# Editing a minibinder for a SMARCC C-terminal domain protein

The target is a SMARCC C-terminal domain-containing protein from the plant order Zingiberales, possibly just one domain of it.

Target sequence: MEHAKAIAASPSSSSPPREALANPEAESQISAILFDTWQQVQEAMQSMLKMTRGALFCVLLDMLVKTFNSNSEIEQSSAEIKEEIEKCKERVEVRSKALEEAKEHMQKTAIAVLQIFNGPEVI

The site lies along target helices and mixes hydrophobic and polar side chains. The binder has 63 residues, forming two helices joined by a loop.

Starting binder: MKSLKELIEELIELLSESDIYQDKFLEAAKSNSEDIEKYVEKFQEVGEKMQERGDQIKELAEQ

This is the structural model for those sequences.
């Protein structure tokens, strides 16, 4: 990098600049990249948290259906409720996998940045 | 006032803690455990701590 304050390219590269400790502007650029990656984790986490109340409701319904139908299955509609519970669990799984991927990306980025601060030492 | 290095170290610990409660929440949901509400609360608490550190990193990025 040549003085060009115009890193004309957006920081679409996920790699932090190598000279973060060399000047304050580089530290600000690394912080921006880290925050952008972090924001992806926050968005995925908020999406999963918004699903959390639905998941709790589905689990409570599943417990009630199983208790009520323990040996009788006499009342109608329990199959429809079970299907809705399975759909809710599937949505939670999908959101959870997205969050895990975002967290893994963030962790790798964070560790790489720490290695710049610490030099050759292992964190 | 925390440095970027300190914030990153705290985020890495919080990410690990978040994974623990995410896994416990998912396991409780699969087994219909009454512990699911407890693990949701813990997961939310860790998420709030992570948000606080992210906000501080955003401030550093805007310097």
């Amino acid at each position: 990098m040549e003085h060009a304050k115009a890193i004309a390219a957006s920081p679409s590269s996920s790699s932090p600049p190598r000279e973060a400790l060399a000047n304050p502007e580089a530290e600000s650029q690394i912080s921006a990249i880290l925050f952008d990656t972090w924001q992806q984790v926050q968005e995925a986490m908020q999406s999963m948290l918004k699903m959390t109340r639905g998941a709790l409701f589905c689990v409570l319904l599943d417990m009630l259906v199983k208790t009520f139908n323990s040996n009788s299955e006499i009342e109608q509609s329990s199959a429809e409720i079970k299907e809705e519970i399975e759909k809710c669990k599937e949505r939670v799984e999908v959101r959870s996998k997205a969050l895990e991927e975002a967290k893994e990306h963030m962790q790798k980025t964070a560790i790489a940045v720490l290695q710049i601060f610490n030099g050759p030492e292992v964190i | 006032m925390k440095s970027l290095k300190e914030l990153i170290e705290e985020l890495i610990e919080l990410l690990s803690e978040s994974d623990i409660y995410q896994d416990k929440f998912l396991e409780a949901a699969k087994s219909n455990s009454e512990d699911i509400e407890k693990y949701v609360e813990k997961f939310q608490e860790v998420g709030e701590k992570m948000q606080e550190r992210g906000d501080q990193i955003k401030e550093l990025a805007e310097q």

All structures and binding changes here are computed predictions, not measurements. Each variant is compared with the working design, the best so far, and its edits carry forward only where stated.

## Leucine in place of Lys30

Problem: What does removing this charge from the first helix do?

Solution: The variant is predicted to bind more weakly. Lys30 only grazes target Lys89 and Glu93, but may suit those charged neighbors better than leucine, whose contacts remain uncertain.

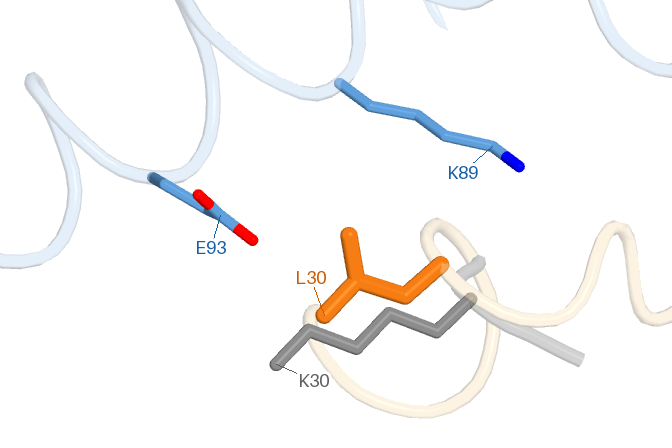
Leucine in place of Lys30 near target Lys89 and Glu93, with the old side chain gray, the new orange and target residues blue. In every panel, a dashed line is a polar contact in that particular model; only those that persist from model to model count as bonds in the text.

## Glutamine in place of Gly47

Problem: What happens when this second-helix glycine gains a side chain?

Solution: The edit is predicted to be tolerated. Glycine skims target Gln42 and Met45, while glutamine rests against both and hydrogen-bonds to Gln42. Binder Phe43 loses contact with target Met48, possibly offsetting the gains.

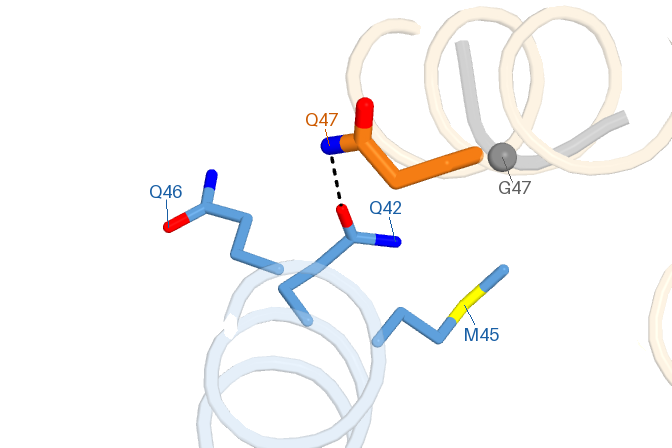
Glutamine in place of Gly47, with target Gln42, Met45 and Gln46.

## Glutamate in place of Lys30, glutamine in place of Leu60, methionine in place of Ala61

Problem: How does a charge reversal combine with edits near the C-terminus?

Solution: The predicted effect is negative, and the variant cannot be placed reliably. Ala61 sits against target Ser31 and Ala32, where methionine may be crowded, and glutamate could repel target Glu93. Neither cause is isolated.

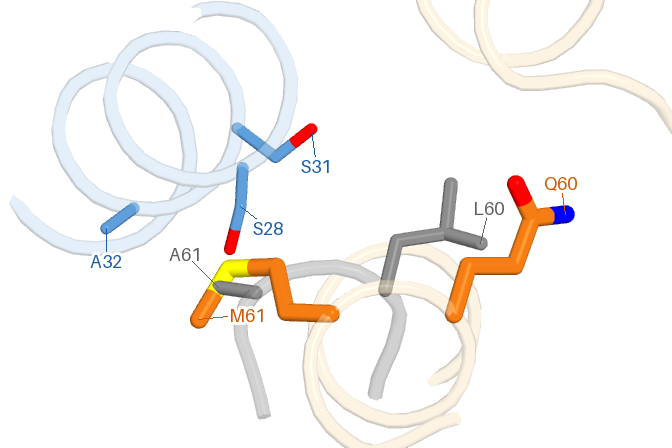
Methionine in place of Ala61 and glutamine in place of Leu60, with target Ser28, Ser31 and Ala32.

## Lysine in place of Ile8

Problem: How does a positive charge fare early in the first helix?

Solution: It is disfavored by the calculation. Ile8 nestles among target Leu34, Ala110, Val113 and Leu114. Lysine's placement is uncertain, but burying a charge in this hydrophobic patch is probably costly.

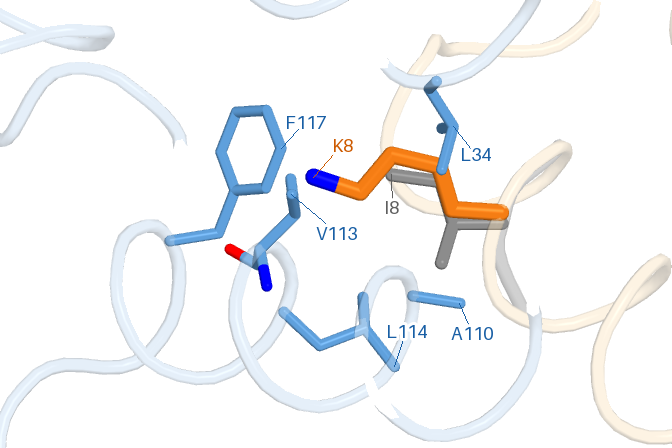
Lysine in place of Ile8, overlaid on the earlier pose, with target Leu34, Ala110, Val113 and Leu114.

## Threonine in place of Ser18

Problem: Does an extra methyl group matter here?

Solution: The modelled interface deteriorates. Ser18, on the first helix, hydrogen-bonds to target Lys103. Threonine keeps the hydroxyl, but its branch may disturb that geometry; there is no dependable structure to check.

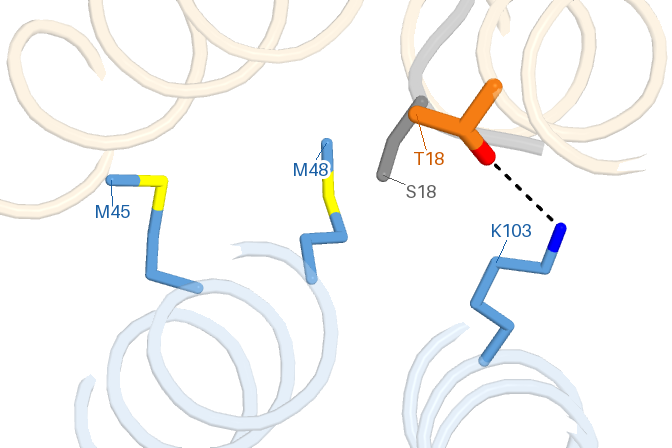
Threonine in place of Ser18, with target Met45, Met48 and Lys103.

## Glutamate in place of Ile12, proline in place of Glu37, alanine in place of Leu60

Problem: What comes of these edits across both helices?

Solution: They are predicted to be severely damaging, leaving the binding mode unclear. Ile12 ordinarily meets target Ala110 and Ile111, an unlikely home for a charge. Glu37 leans on target Leu56, and proline may distort the helix there. Any of the edits could contribute.

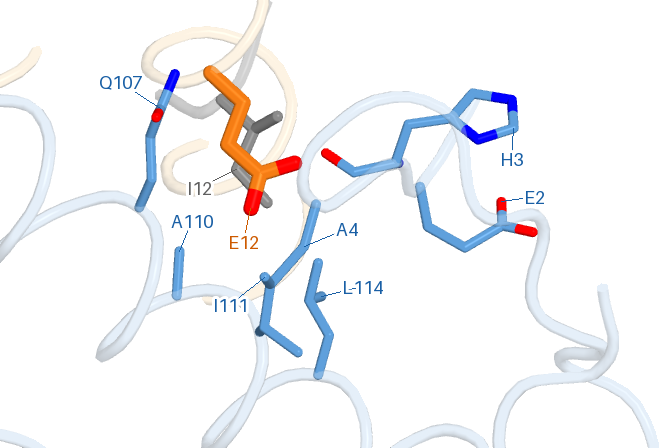
Glutamate in place of Ile12, with target Gln107, Ala110, Ile111 and Leu114.

## Histidine in place of Gln22

Problem: How does a polar ring compare with an amide?

Solution: Weaker binding is predicted. From the first helix, Gln22 hydrogen-bonds to target Lys103 and Ser96, including the latter's backbone. Histidine's contacts are unresolved, but its rigid ring may not reach the same partners.

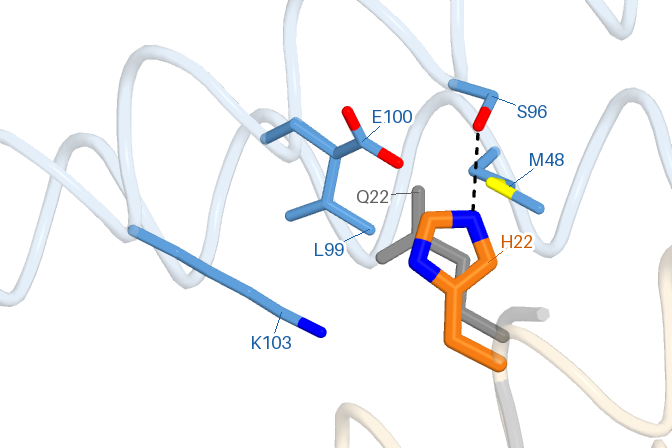
Histidine in place of Gln22, with target Ser96, Leu99 and Lys103.

## Lysine in place of Leu15, proline in place of Asp19, arginine in place of Ala61

Problem: What do two positive charges and a proline bring?

Solution: The calculation strongly disfavors them and settles on no clear arrangement. Leu15 lies against target Lys103, Met106 and Gln107, and Asp19 forms a salt bridge with that lysine. Charge repulsion, a disrupted helix or crowding at binder position 61 could each matter.

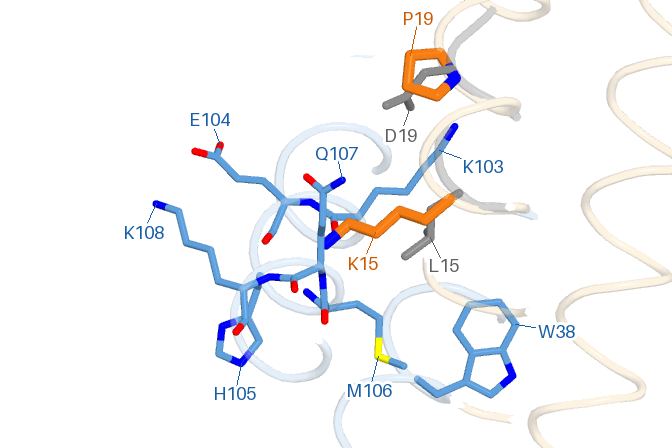
Lysine in place of Leu15 and proline in place of Asp19, overlaid on the earlier pose, with target Lys103, Met106 and Gln107.

## Leucine in place of Phe43

Problem: How does a smaller hydrophobic residue fare in the second helix?

Solution: This variant is predicted to bind far more weakly. Phe43 spans target Met45, Met48, Leu49 and Leu99. Leucine may fill that space inadequately in this working design, though its position is uncertain.

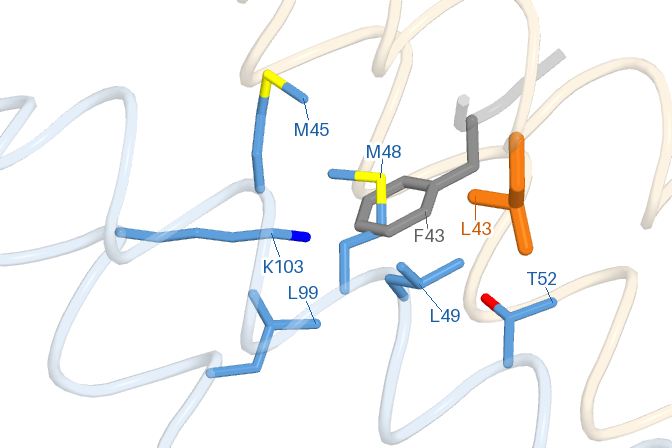
Leucine in place of Phe43, with target Met45, Met48, Leu49 and Leu99.

## Isoleucine in place of Leu60

Problem: Does moving a side-chain branch matter near the C-terminus?

Solution: Predicted binding is about the same. Leucine brushes target Ser28 and Ser31, whereas isoleucine settles against target Glu27 and Ser31. Elsewhere, binder Leu11 loses contact with target Trp38.

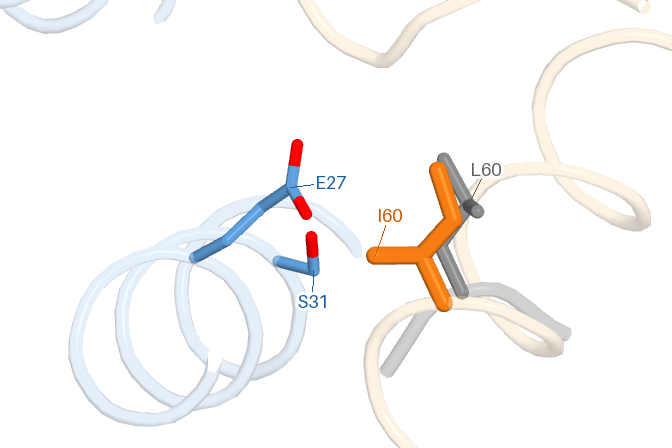
Isoleucine in place of Leu60, with target Glu27 and Ser31.

## Valine in place of Ile36

Problem: What follows from trimming this residue early in the second helix?

Solution: The predicted effect is neutral. Contact shifts from target Leu56 to target Val59, apparently an even trade of hydrophobic partners.

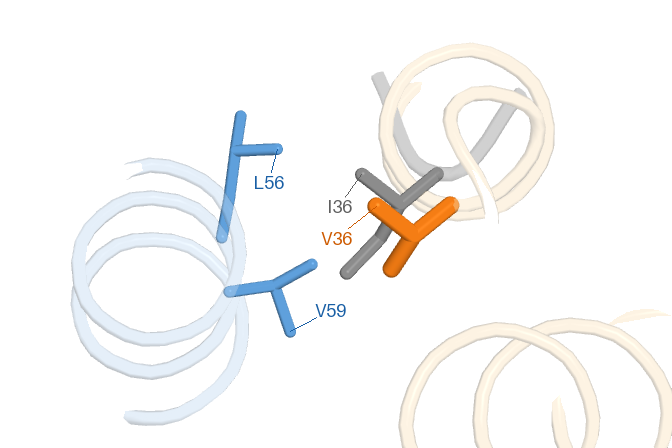
Valine in place of Ile36, with target Leu56 and Val59.

## Valine in place of Ala29, alanine in place of Val40, isoleucine in place of Leu60

Problem: What does redistributing hydrophobic bulk do?

Solution: The variant is predicted to bind more tightly and becomes the working design. Ala29 hardly reaches target Lys89, while valine fits against target Ala55. Ala40 keeps its predecessor's contact with target Thr52, and Ile60 grazes target Leu34. Since isoleucine alone changes little, the other edits probably matter, but their shares are unknown.

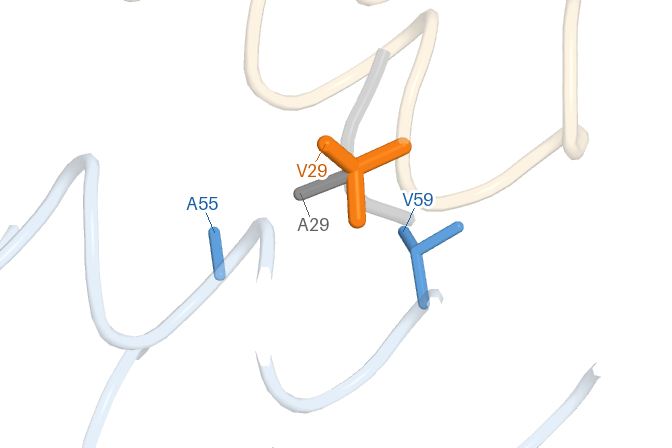
Valine in place of Ala29, with target Ala55 and Val59.

## Tryptophan in place of Val29

Problem: How does a large ring fare late in the first helix?

Solution: It is predicted to be tolerated, without clear benefit, so valine stays. Tryptophan retains contact with target Ala55 and adds target Cys88, Lys89 and Val92. The contacts do not explain why the outcome stays level.

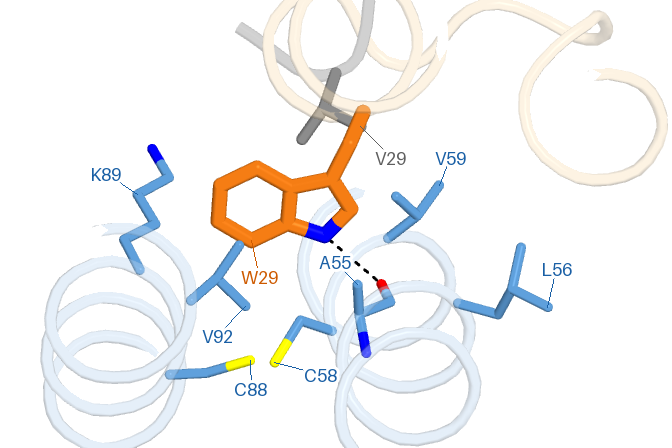
Tryptophan in place of Val29, with target Ala55, Cys88, Lys89 and Val92.

## Proline in place of Glu34

Problem: What does proline do at the start of the second helix?

Solution: The modelled interface improves, and the edit carries forward. Glu34 has no consistent target partner, and proline only skims target Val59. Proline often suits a helix's first turn, so it may help by steadying the backbone.

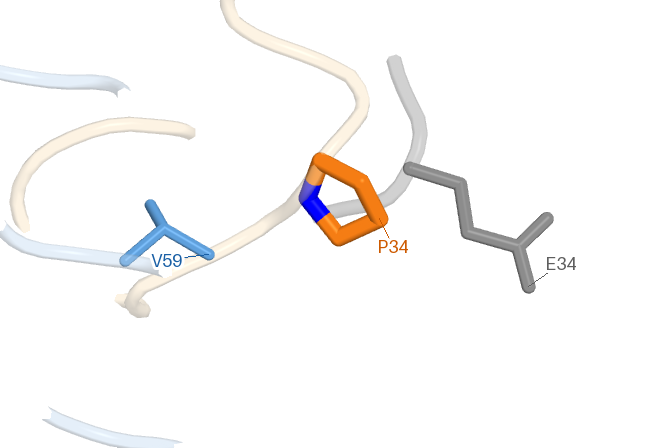
Proline in place of Glu34 near target Val59, with the old binder overlaid on the new pose.

## Serine in place of Asp19, methionine in place of Gly54, leucine in place of Ile60

Problem: What results from less charge on one helix and more bulk on the other?

Solution: The combination is predicted to be damaging. Methionine engages target Leu34, Phe35 and Trp38, where glycine makes little contact. However, Asp19's salt bridge to target Lys103 becomes a hydrogen bond from serine, and binder Ile57 and Ala61 lose contacts. These losses may outweigh the added packing.

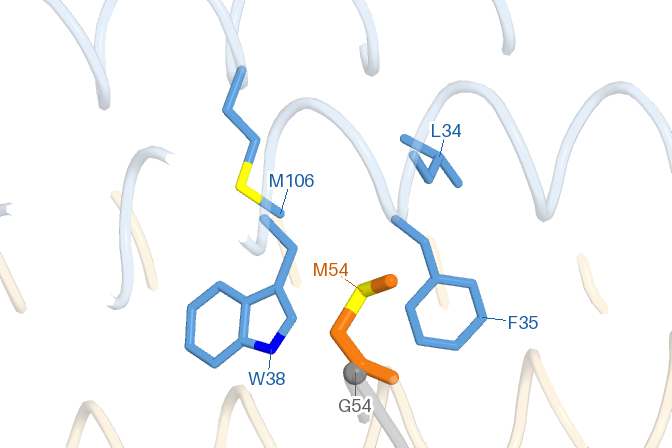
Methionine in place of Gly54, with target Leu34, Phe35 and Trp38.

## Leucine in place of Phe43

Problem: How does this edit fare in the current working design?

Solution: Here it is predicted to be advantageous, and it is kept. Phenylalanine contacts target Met45, Leu49 and Leu99, while leucine retains only Leu49, so the contacts do not explain the gain. The edits adopted since the earlier attempt may change how the helix sits.

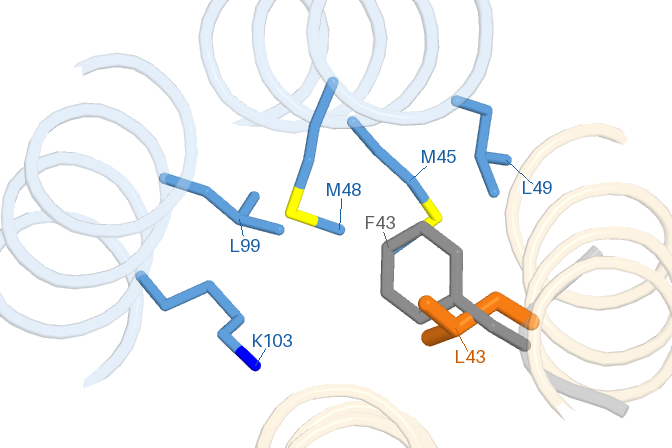
Leucine in place of Phe43, with target Met45, Leu49 and Leu99.

## The resulting design

That last variant is the best overall, predicted to bind far more tightly than the start. It carries Val29, Pro34, Ala40, Leu43 and Ile60.

Final binder: MKSLKELIEELIELLSESDIYQDKFLEAVKSNSPDIEKYAEKLQEVGEKMQERGDQIKEIAEQ

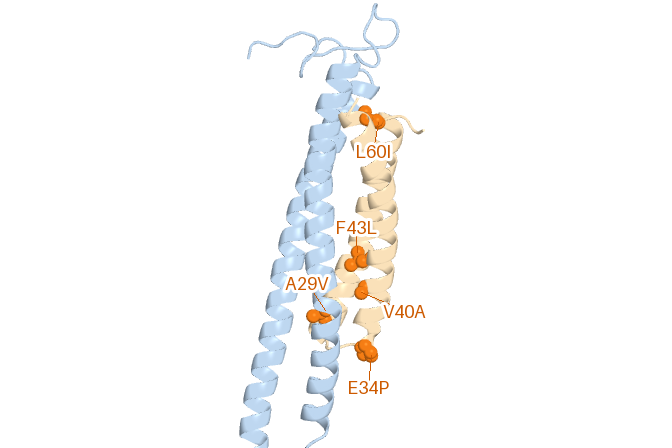
The final complex, with the target pale blue, the binder pale orange and side chains that differ from the start as orange spheres.

## What this target wants

On the binder's first helix, the predictions favor hydrophobic Ile8, Ile12 and Leu15 facing the target stretch from Met106 to Leu114, though only Ile8 is tested alone. They also favor polar Ser18, Asp19 and Gln22 around target Lys103.

Around the loop and second helix, they favor Pro34 and the combination of Val29, Ala40 and Ile60. Position 43 meets a hydrophobic surface, but leucine is preferred to phenylalanine only in the design carrying those edits.

Variants that put charges into hydrophobic patches, alter the partners of target Lys103 or place proline further into a helix are disfavored. Extra contacts alone do not ensure tighter predicted binding.